The target is a bacterial mobilisation domain-containing protein from Hyphomicrobiales, possibly just one domain of it.

Target sequence: MGSERRKTTELVTIRVTPDDHARIVEAGAAHGLGPSSFARVAVCQAVGLAAPDVRRKPDPKQRDLARILGELGRIGSNVNQVARVANATGDVASLVAVDALRDQLEELTRAVLELR

The starting design is a 93-residue minibinder: SKKGIKRGLRSLANIIIAFFALYAPDLDPDEVERKVKKKMKALIKATSKEEALEKAKELADLFKDGYDPNNEEAFRDAETLKLLIFILAEELF

Co-folded model of the target and the binder:
Amino acid sequence: MGSERRKTTELVTIRVTPDDHARIVEAGAAHGLGPSSFARVAVCQAVGLAAPDVRRKPDPKQRDLARILGELGRIGSNVNQVARVANATGDVASLVAVDALRDQLEELTRAVLELR
Amino acid sequence: SKKGIKRGLRSLANIIIAFFALYAPDLDPDEVERKVKKKMKALIKATSKEEALEKAKELADLFKDGYDPNNEEAFRDAETLKLLIFILAEELF
Repeated sequence: MGSERRKTTELVTIRVTPDDHARIVEAGAAHGLGPSSFARVAVCQAVGLAAPDVRRKPDPKQRDLARILGELGRIGSNVNQVARVANATGDVASLVAVDALRDQLEELTRAVLELR
Repeated sequence: SKKGIKRGLRSLANIIIAFFALYAPDLDPDEVERKVKKKMKALIKATSKEEALEKAKELADLFKDGYDPNNEEAFRDAETLKLLIFILAEELF
């Protein structure tokens, strides 16, 4: 199993109750980690070892917030395109409405960023 | 902050009104504005998470008709705005 390219070669096995297993899984998920990776980080910390190199899964809420910020950016880009056409055609009423909408998008984006 | 969330919800209300003005032109714009602002005000004034989520659902229900769900841009924007209603409502508490 272990080789010079593989850094981890030893296995520590623990048996836990179903309830403890569920709590370990939940705690790991809160940190974007599977239960084995979470346990490895926790054990290394407890014995004073260096933090292990673990791959984190994105927090589902942070993934949703990132996707939403992308969507708000796309909406803002479309609003800016409407502004360019209205400006080129001298449509003052549309420019006023677009400016107000741009301000609202900025405020909403700021509120979403505060959640991250 | 709770104040920041409430500002975000008020901005979201105005963006929802603009969504309906763009994608649901057959609706009366004054009535849309009145309904959206009334339901958002109820959400902002909620006193529990359960009440906030209930008011969020009432606001999201405004998206059930009025625009063509086969319009890809409208559908995509509606889904984004509805998701934001629930995220911000939950974060209020």

The site is a helical surface running from target K61 to L115, where hydrophobic residues such as I68, I75 and L108 lie among polar ones such as E71, N78 and Q104. The binder meets it with helices 1 and 4. All structures and effects of sequence changes here are computed, not measured.

Each design is made from, and compared with, the best one so far, called the template. Replacements are always in the binder.

Problem: Binder L84, in helix 4, rests against target I68 and L108. Is predicted binding improved by L84Q?

Solution: It appears not; it worsens greatly, and no reliable pose emerges. A polar amide between hydrophobic side chains probably gives up water without finding hydrogen-bond partners.

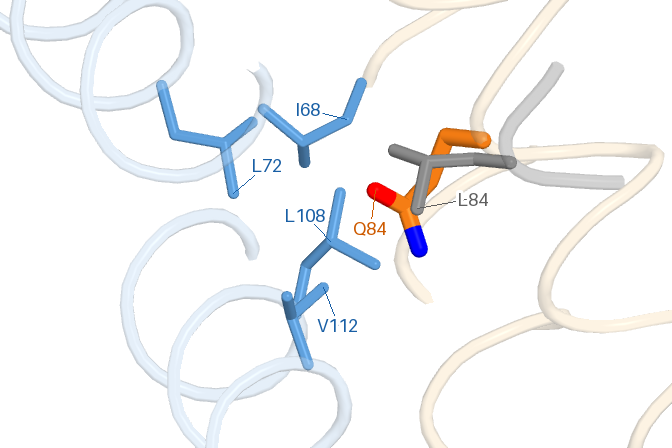
L84Q near target I68, L72, L108 and V112, with the old side chain gray, the new one orange and target residues blue. Here and below, any dashes link polar atoms that lie close in one sampled model; the text counts only contacts that most of the models share.

Problem: Binder I15, in helix 1, touches target Q104, L105 and L108. Is predicted binding lost with I15K?

Solution: Yes, it declines steeply, and the binder's placement becomes uncertain. Lysine likely pushes a long, charged side chain into a snug, largely nonpolar spot.

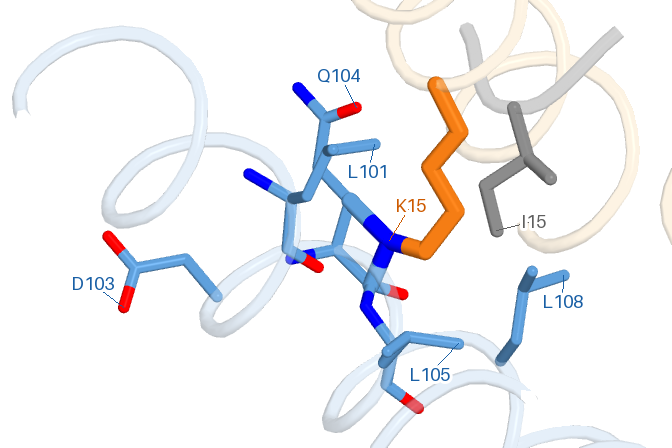
I15K beside target L101, Q104, L105 and L108.

Problem: Binder G8, in helix 1, only grazes target L108 and A111. Would you keep the G8I variant or drop it?

Solution: Drop it; predicted binding suffers badly. The isoleucine reaches target A111, but binder S11 stops packing against target Q104 and E107, and binder N14 loses its hydrogen bond to Q104. The added bulk may wedge the helices apart.

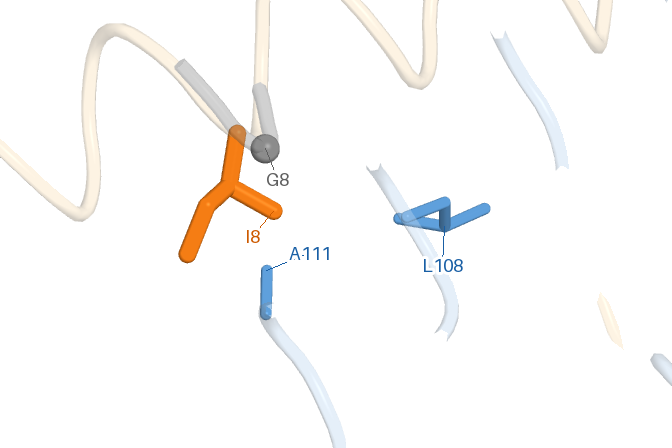
G8I beside target L108 and A111.

Problem: Binder S11, in helix 1, hydrogen-bonds to target Q104 and touches E107 and L108. Would the S11N variant be expected to bind more weakly than the template, or more strongly?

Solution: Much more weakly, with no dependable pose. Asparagine can also form hydrogen bonds, but is probably too large for this close approach.

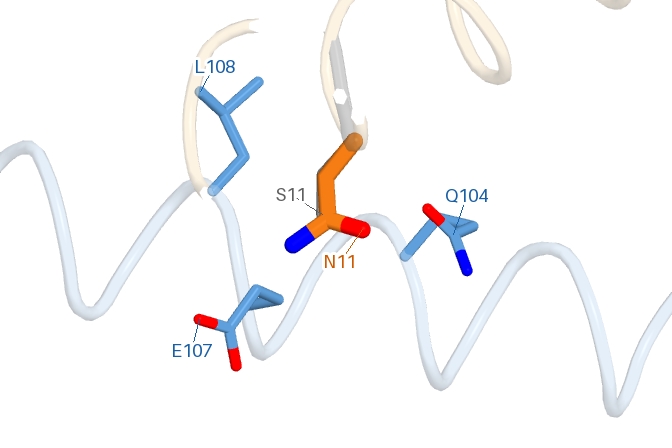
S11N laid onto the template's pose, near target Q104, E107 and L108.

Problem: Binder S11 touches target Q104, E107 and L108, while binder L12, L83 and I87 touch target L108, I68 and L65, respectively. Do S11T, L12H, L83D and I87F together impair predicted binding?

Solution: Yes, severely. Binder D83 trades target I68 for a salt bridge with R67, and binder F87 spreads across target K61, D64, L65, I68 and L115. Binder T11 loses the Q104 hydrogen bond, while H12 stays against target L108. New contacts evidently guarantee nothing, and no single replacement can be blamed.

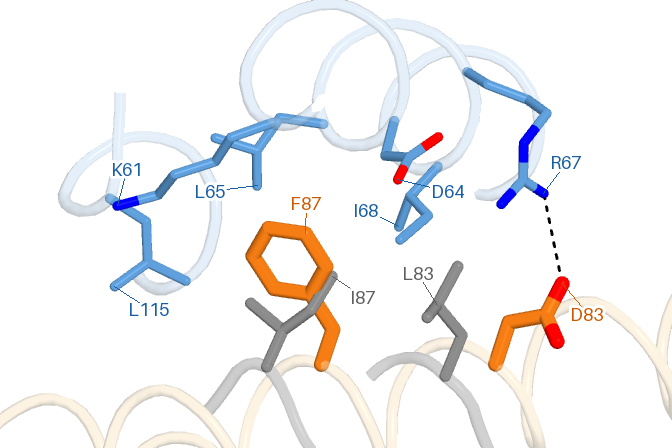
I87F and L83D among target K61, D64, L65, R67, I68 and L115.

Problem: Binder G4, in helix 1, skims target A111 and E114. Binder I15 touches target Q104, L105 and L108; binder L83 and L84 meet target I68, with L84 also reaching L108. Suppose G4H, I15T, L83K and L84V were present. Would the predicted binder be poorer?

Solution: No, better, and this design becomes the template. Binder H4 lies against target A111, E114 and L115, hydrogen-bonding to E114 and the A111 backbone. Binder T15 hydrogen-bonds to the target's Q104 backbone and still touches L108. Binder K83 keeps target I68 and adds a salt bridge to E71, while V84 retains the leucine's partners. Binder L22 now reaches target S94 and A97, though the R7 salt bridge and S11 hydrogen bond disappear. Combining packing with polar bonds may explain the gain, but the credit cannot be divided.

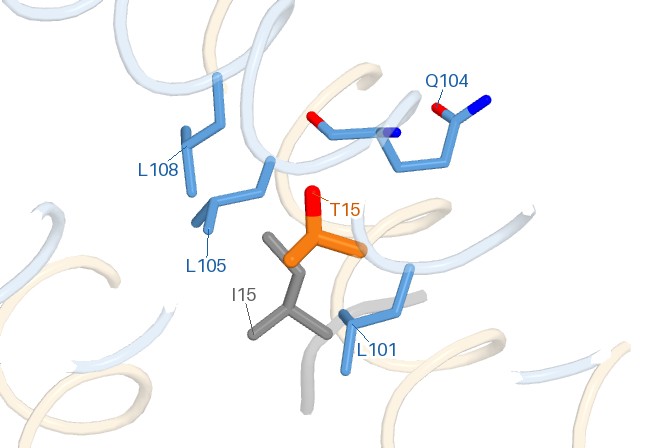
I15T beside target L101, Q104, L105 and L108.

Problem: Binder S11 now touches target E107 and L108, and binder N14 and T15 both meet target Q104. Binder D77, in helix 4, touches target I75 and hydrogen-bonds to N78. Is predicted binding improved by combining S11N, N14D, T15I and D77A?

Solution: It appears not; it is far worse, with no trustworthy pose. S11N was damaging alone and may be so again, while T15I and D77A remove hydrogen-bonding groups.

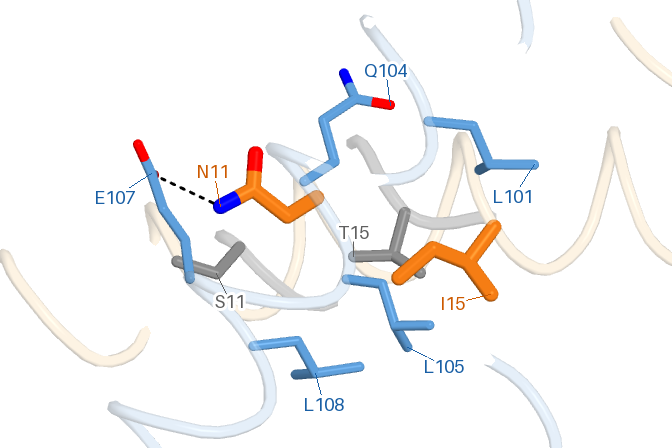
T15I and S11N near target L101, Q104, L105, E107 and L108.

Problem: Binder H4 hydrogen-bonds to target A111 and E114, binder R7 has no lasting partner, binder N14 touches target Q104, and binder K83 pairs with target E71. Is predicted binding lost with H4V, R7K, N14L and K83R?

Solution: Yes, it falls sharply. Binder K7 gains a salt bridge to target E107 and binder L14 still touches Q104, but V4 cannot make the histidine's hydrogen bonds. Binder R83 loses target E71 and sits near the like-charged R67, and binder T15 loses its contacts. Any of these losses could contribute.

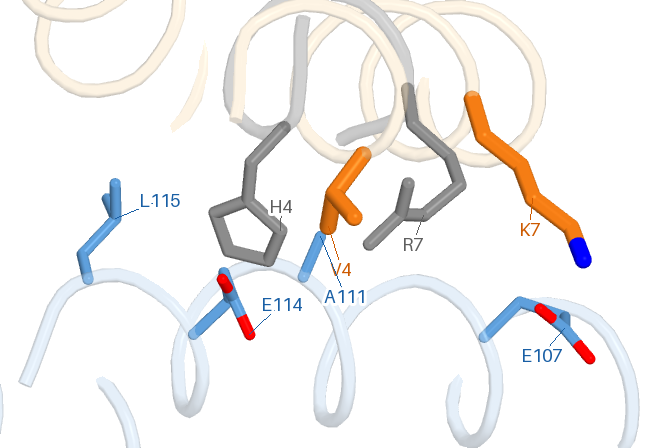
H4V and R7K near target E107, A111, E114 and L115.

Problem: Binder L88, in helix 4, scarcely reaches target L115. Would you keep the L88F variant or drop it?

Solution: Keep it; predicted binding improves, making this the template. The ring settles against target A111, V112 and L115, apparently filling a hydrophobic space that leucine left open.

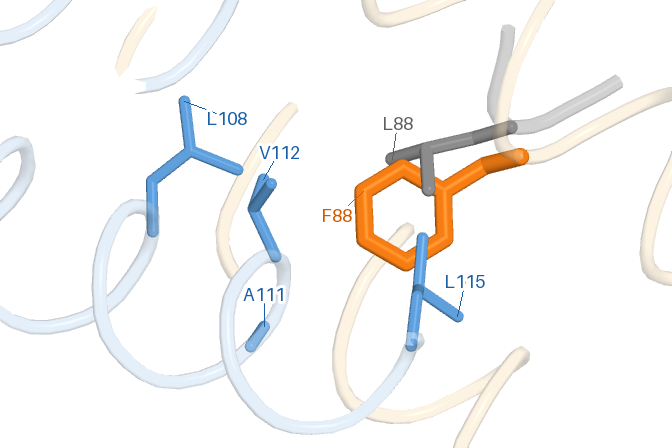
L88F beside target L108, A111, V112 and L115.

Problem: Binder T15 meets target Q104 and L108, binder L22 touches target A97 and V98, binder L81 touches target I75, and binder F88 covers target A111, V112 and L115. With T15E, L22M, L81R and F88Y, would predicted binding be weaker or stronger?

Solution: Far weaker, and no convincing pose remains. Two charges and a hydroxyl arrive at mostly hydrophobic contacts, a plausible cause, though their effects cannot be separated.

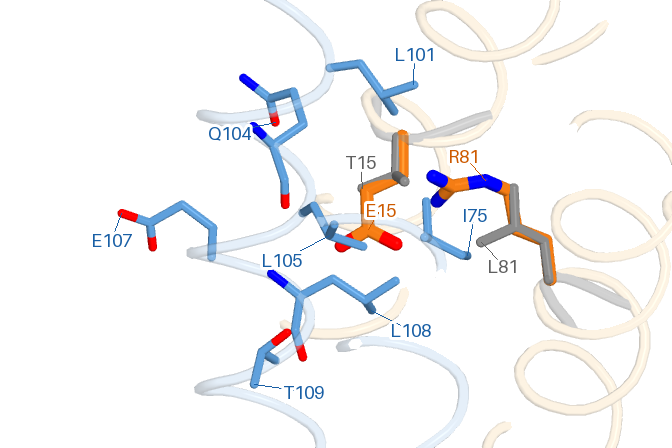
T15E and L81R laid onto the template's pose, near target I75, L101, Q104, L105 and L108.

Problem: Binder D77 touches target I75 and hydrogen-bonds to N78. Does D77N impair predicted binding?

Solution: Yes, it is impaired. The asparagine stays against target I75, but the N78 hydrogen bond goes, as does binder L81's contact with I75. With the shape almost unchanged, the carboxylate itself seems to matter, perhaps as the better hydrogen-bond acceptor.

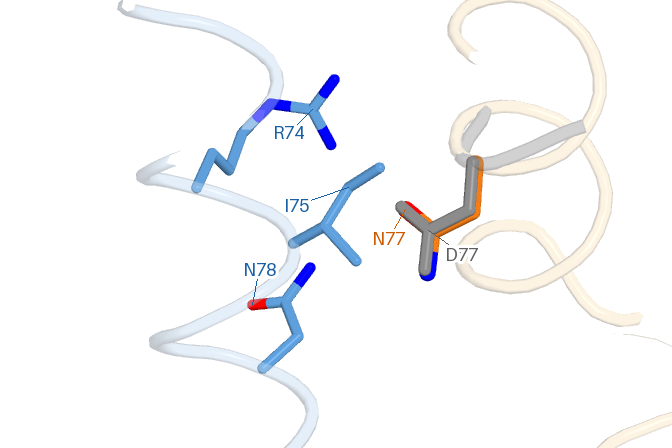
D77N beside target R74, I75 and N78.

Problem: Binder T15 hydrogen-bonds to the target's Q104 backbone and touches L108. Suppose T15M were present. Would the predicted binder be poorer?

Solution: Yes, much poorer. Methionine touches target L101, Q104 and L105, but cannot supply the hydroxyl's bond and leaves L108. Binder H4, A18 and L22 also lose contacts, suggesting that the longer side chain unsettles helix 1.

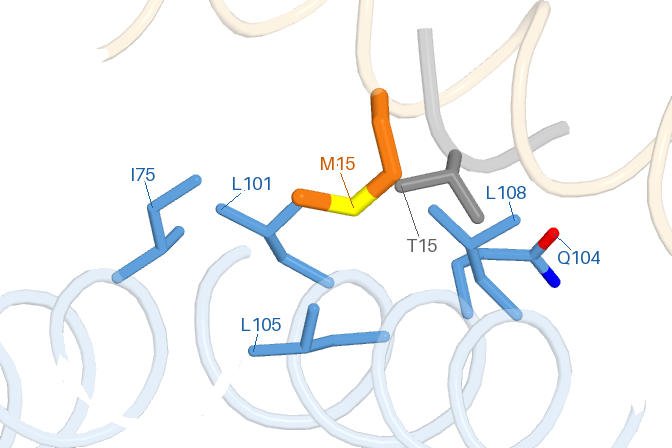
T15M among target I75, L101, Q104, L105 and L108.

Problem: Binder H4 hydrogen-bonds to target A111 and E114, and binder F88 covers target A111, V112 and L115. Binder F19 just brushes target L101, and binder R76 has no stable partner. Is predicted binding improved by H4D, F19R, R76K and F88L together?

Solution: It appears not; it worsens drastically, leaving the pose in doubt. F88L undoes an earlier gain, and binder D4 may repel target E114, but neither is tested alone here.

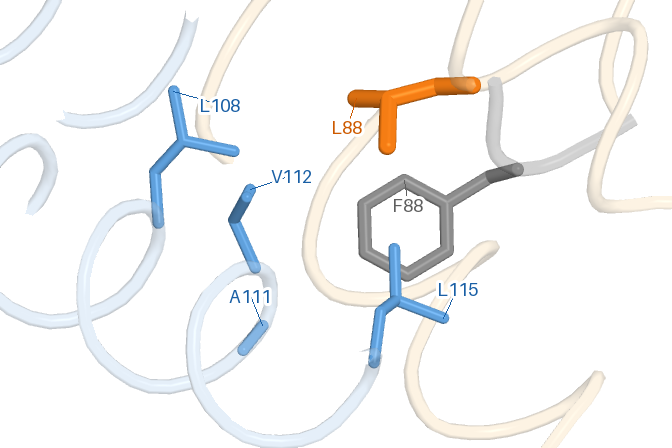
F88L beside target L108, A111, V112 and L115.

Problem: Binder A18, in helix 1, sits against target A100 and L101. Is predicted binding lost with A18M?

Solution: Yes, it declines heavily. Methionine keeps only target L101, binder T15 loses its hydrogen bond, and binder L22 leaves target A97 and V98. Alanine's small size probably lets the helices lie close.

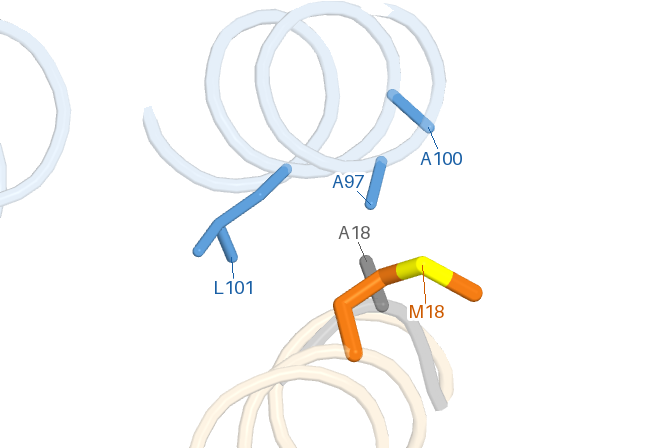
A18M beside target A97, A100 and L101.

Problem: Binder N14, in helix 1, touches target Q104. Would you keep the N14T variant or drop it?

Solution: Drop it; predicted binding suffers greatly. Threonine still touches Q104, and binder A18 loses target A100. So small a change in contacts does not explain the size of the decline.

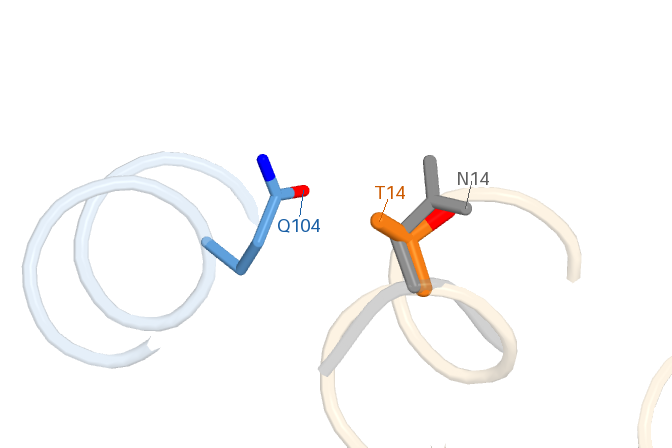
N14T beside target Q104.

Problem: Binder F88 lies against target A111, V112 and L115. Would the F88V variant be expected to bind more weakly than the template, or more strongly?

Solution: Much more weakly. Valine holds no consistent contact, and binder H4 loses target E114. Hydrophobicity alone seems insufficient without the reach of the ring.

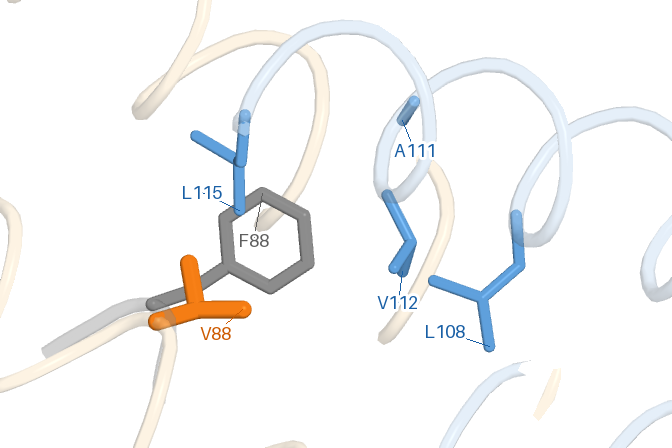
F88V beside target L108, A111, V112 and L115.

Problem: Binder R76, in helix 4, has no persistent target contact in the template. Does R76E impair predicted binding?

Solution: No, it improves it, and this design is the new template. The glutamate hydrogen-bonds to target N78, and binder L22 gains target V82 and S94, although binder H4 loses its hydrogen bond to target E114. A negative charge may also suit nearby target R74, which lay close to the like-charged arginine in the starting design.

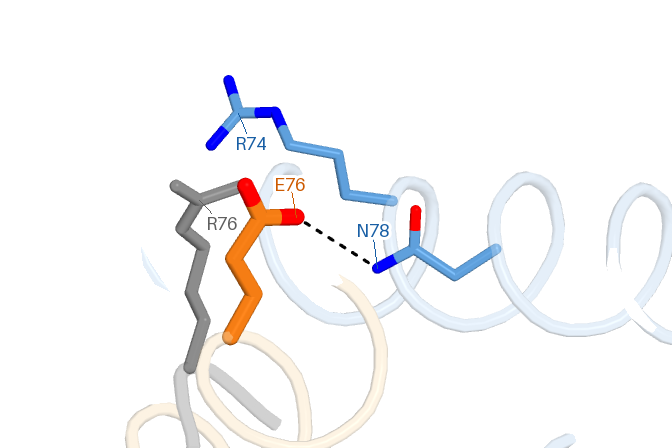
R76E beside target R74 and N78.

Problem: Binder E91, in helix 4, forms a salt bridge with target K61 and touches L115. Suppose E91D were present. Would the predicted binder be poorer?

Solution: No, about as good as before, and the template is unchanged. The shorter aspartate loses target L115 but keeps the salt bridge, and binder F88 gains target L108. Charge may matter more than length here.

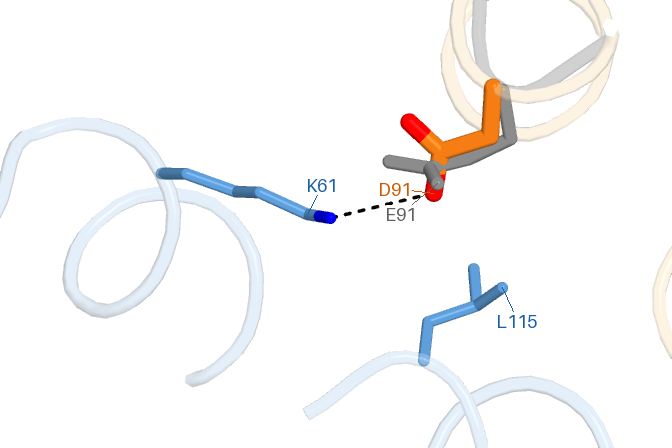
E91D beside target K61 and L115.

The best design overall is the R76E variant, which also carries G4H, I15T, L83K, L84V and L88F. It is predicted to bind far better than the starting design, with a confidently modelled interface.

Final sequence: SKKHIKRGLRSLANTIIAFFALYAPDLDPDEVERKVKKKMKALIKATSKEEALEKAKELADLFKDGYDPNNEEAFEDAETLKKVIFIFAEELF

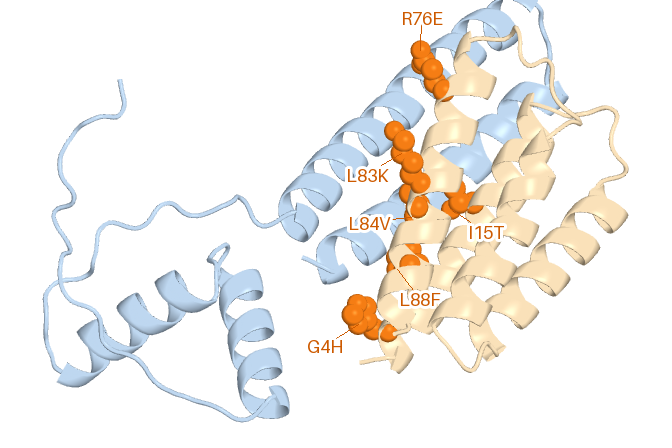
The final complex, with the target pale blue, the binder pale orange and side chains that differ from the start as orange spheres.

On binder helix 4, the predictions favor a nonpolar residue at 84 against target I68 and L108, and phenylalanine at 88 against target A111, V112 and L115. Around these, they favor acidic residues at binder 76 and 77 for target N78, and accept either acid at 91 for target K61.

On helix 1, they favor small residues at binder 8, 11 and 18, where the helices approach closely, and asparagine over threonine at 14. Binder H4 by target E114, T15 by the Q104 backbone and K83 by E71 also belong to the favored design, though they arrived together with V84 and have no separate credit.

The predictions argue against extra bulk at those close approaches, long or charged side chains at binder 15, a polar amide at 84, a short side chain at 88, and neutralizing the charge at 77.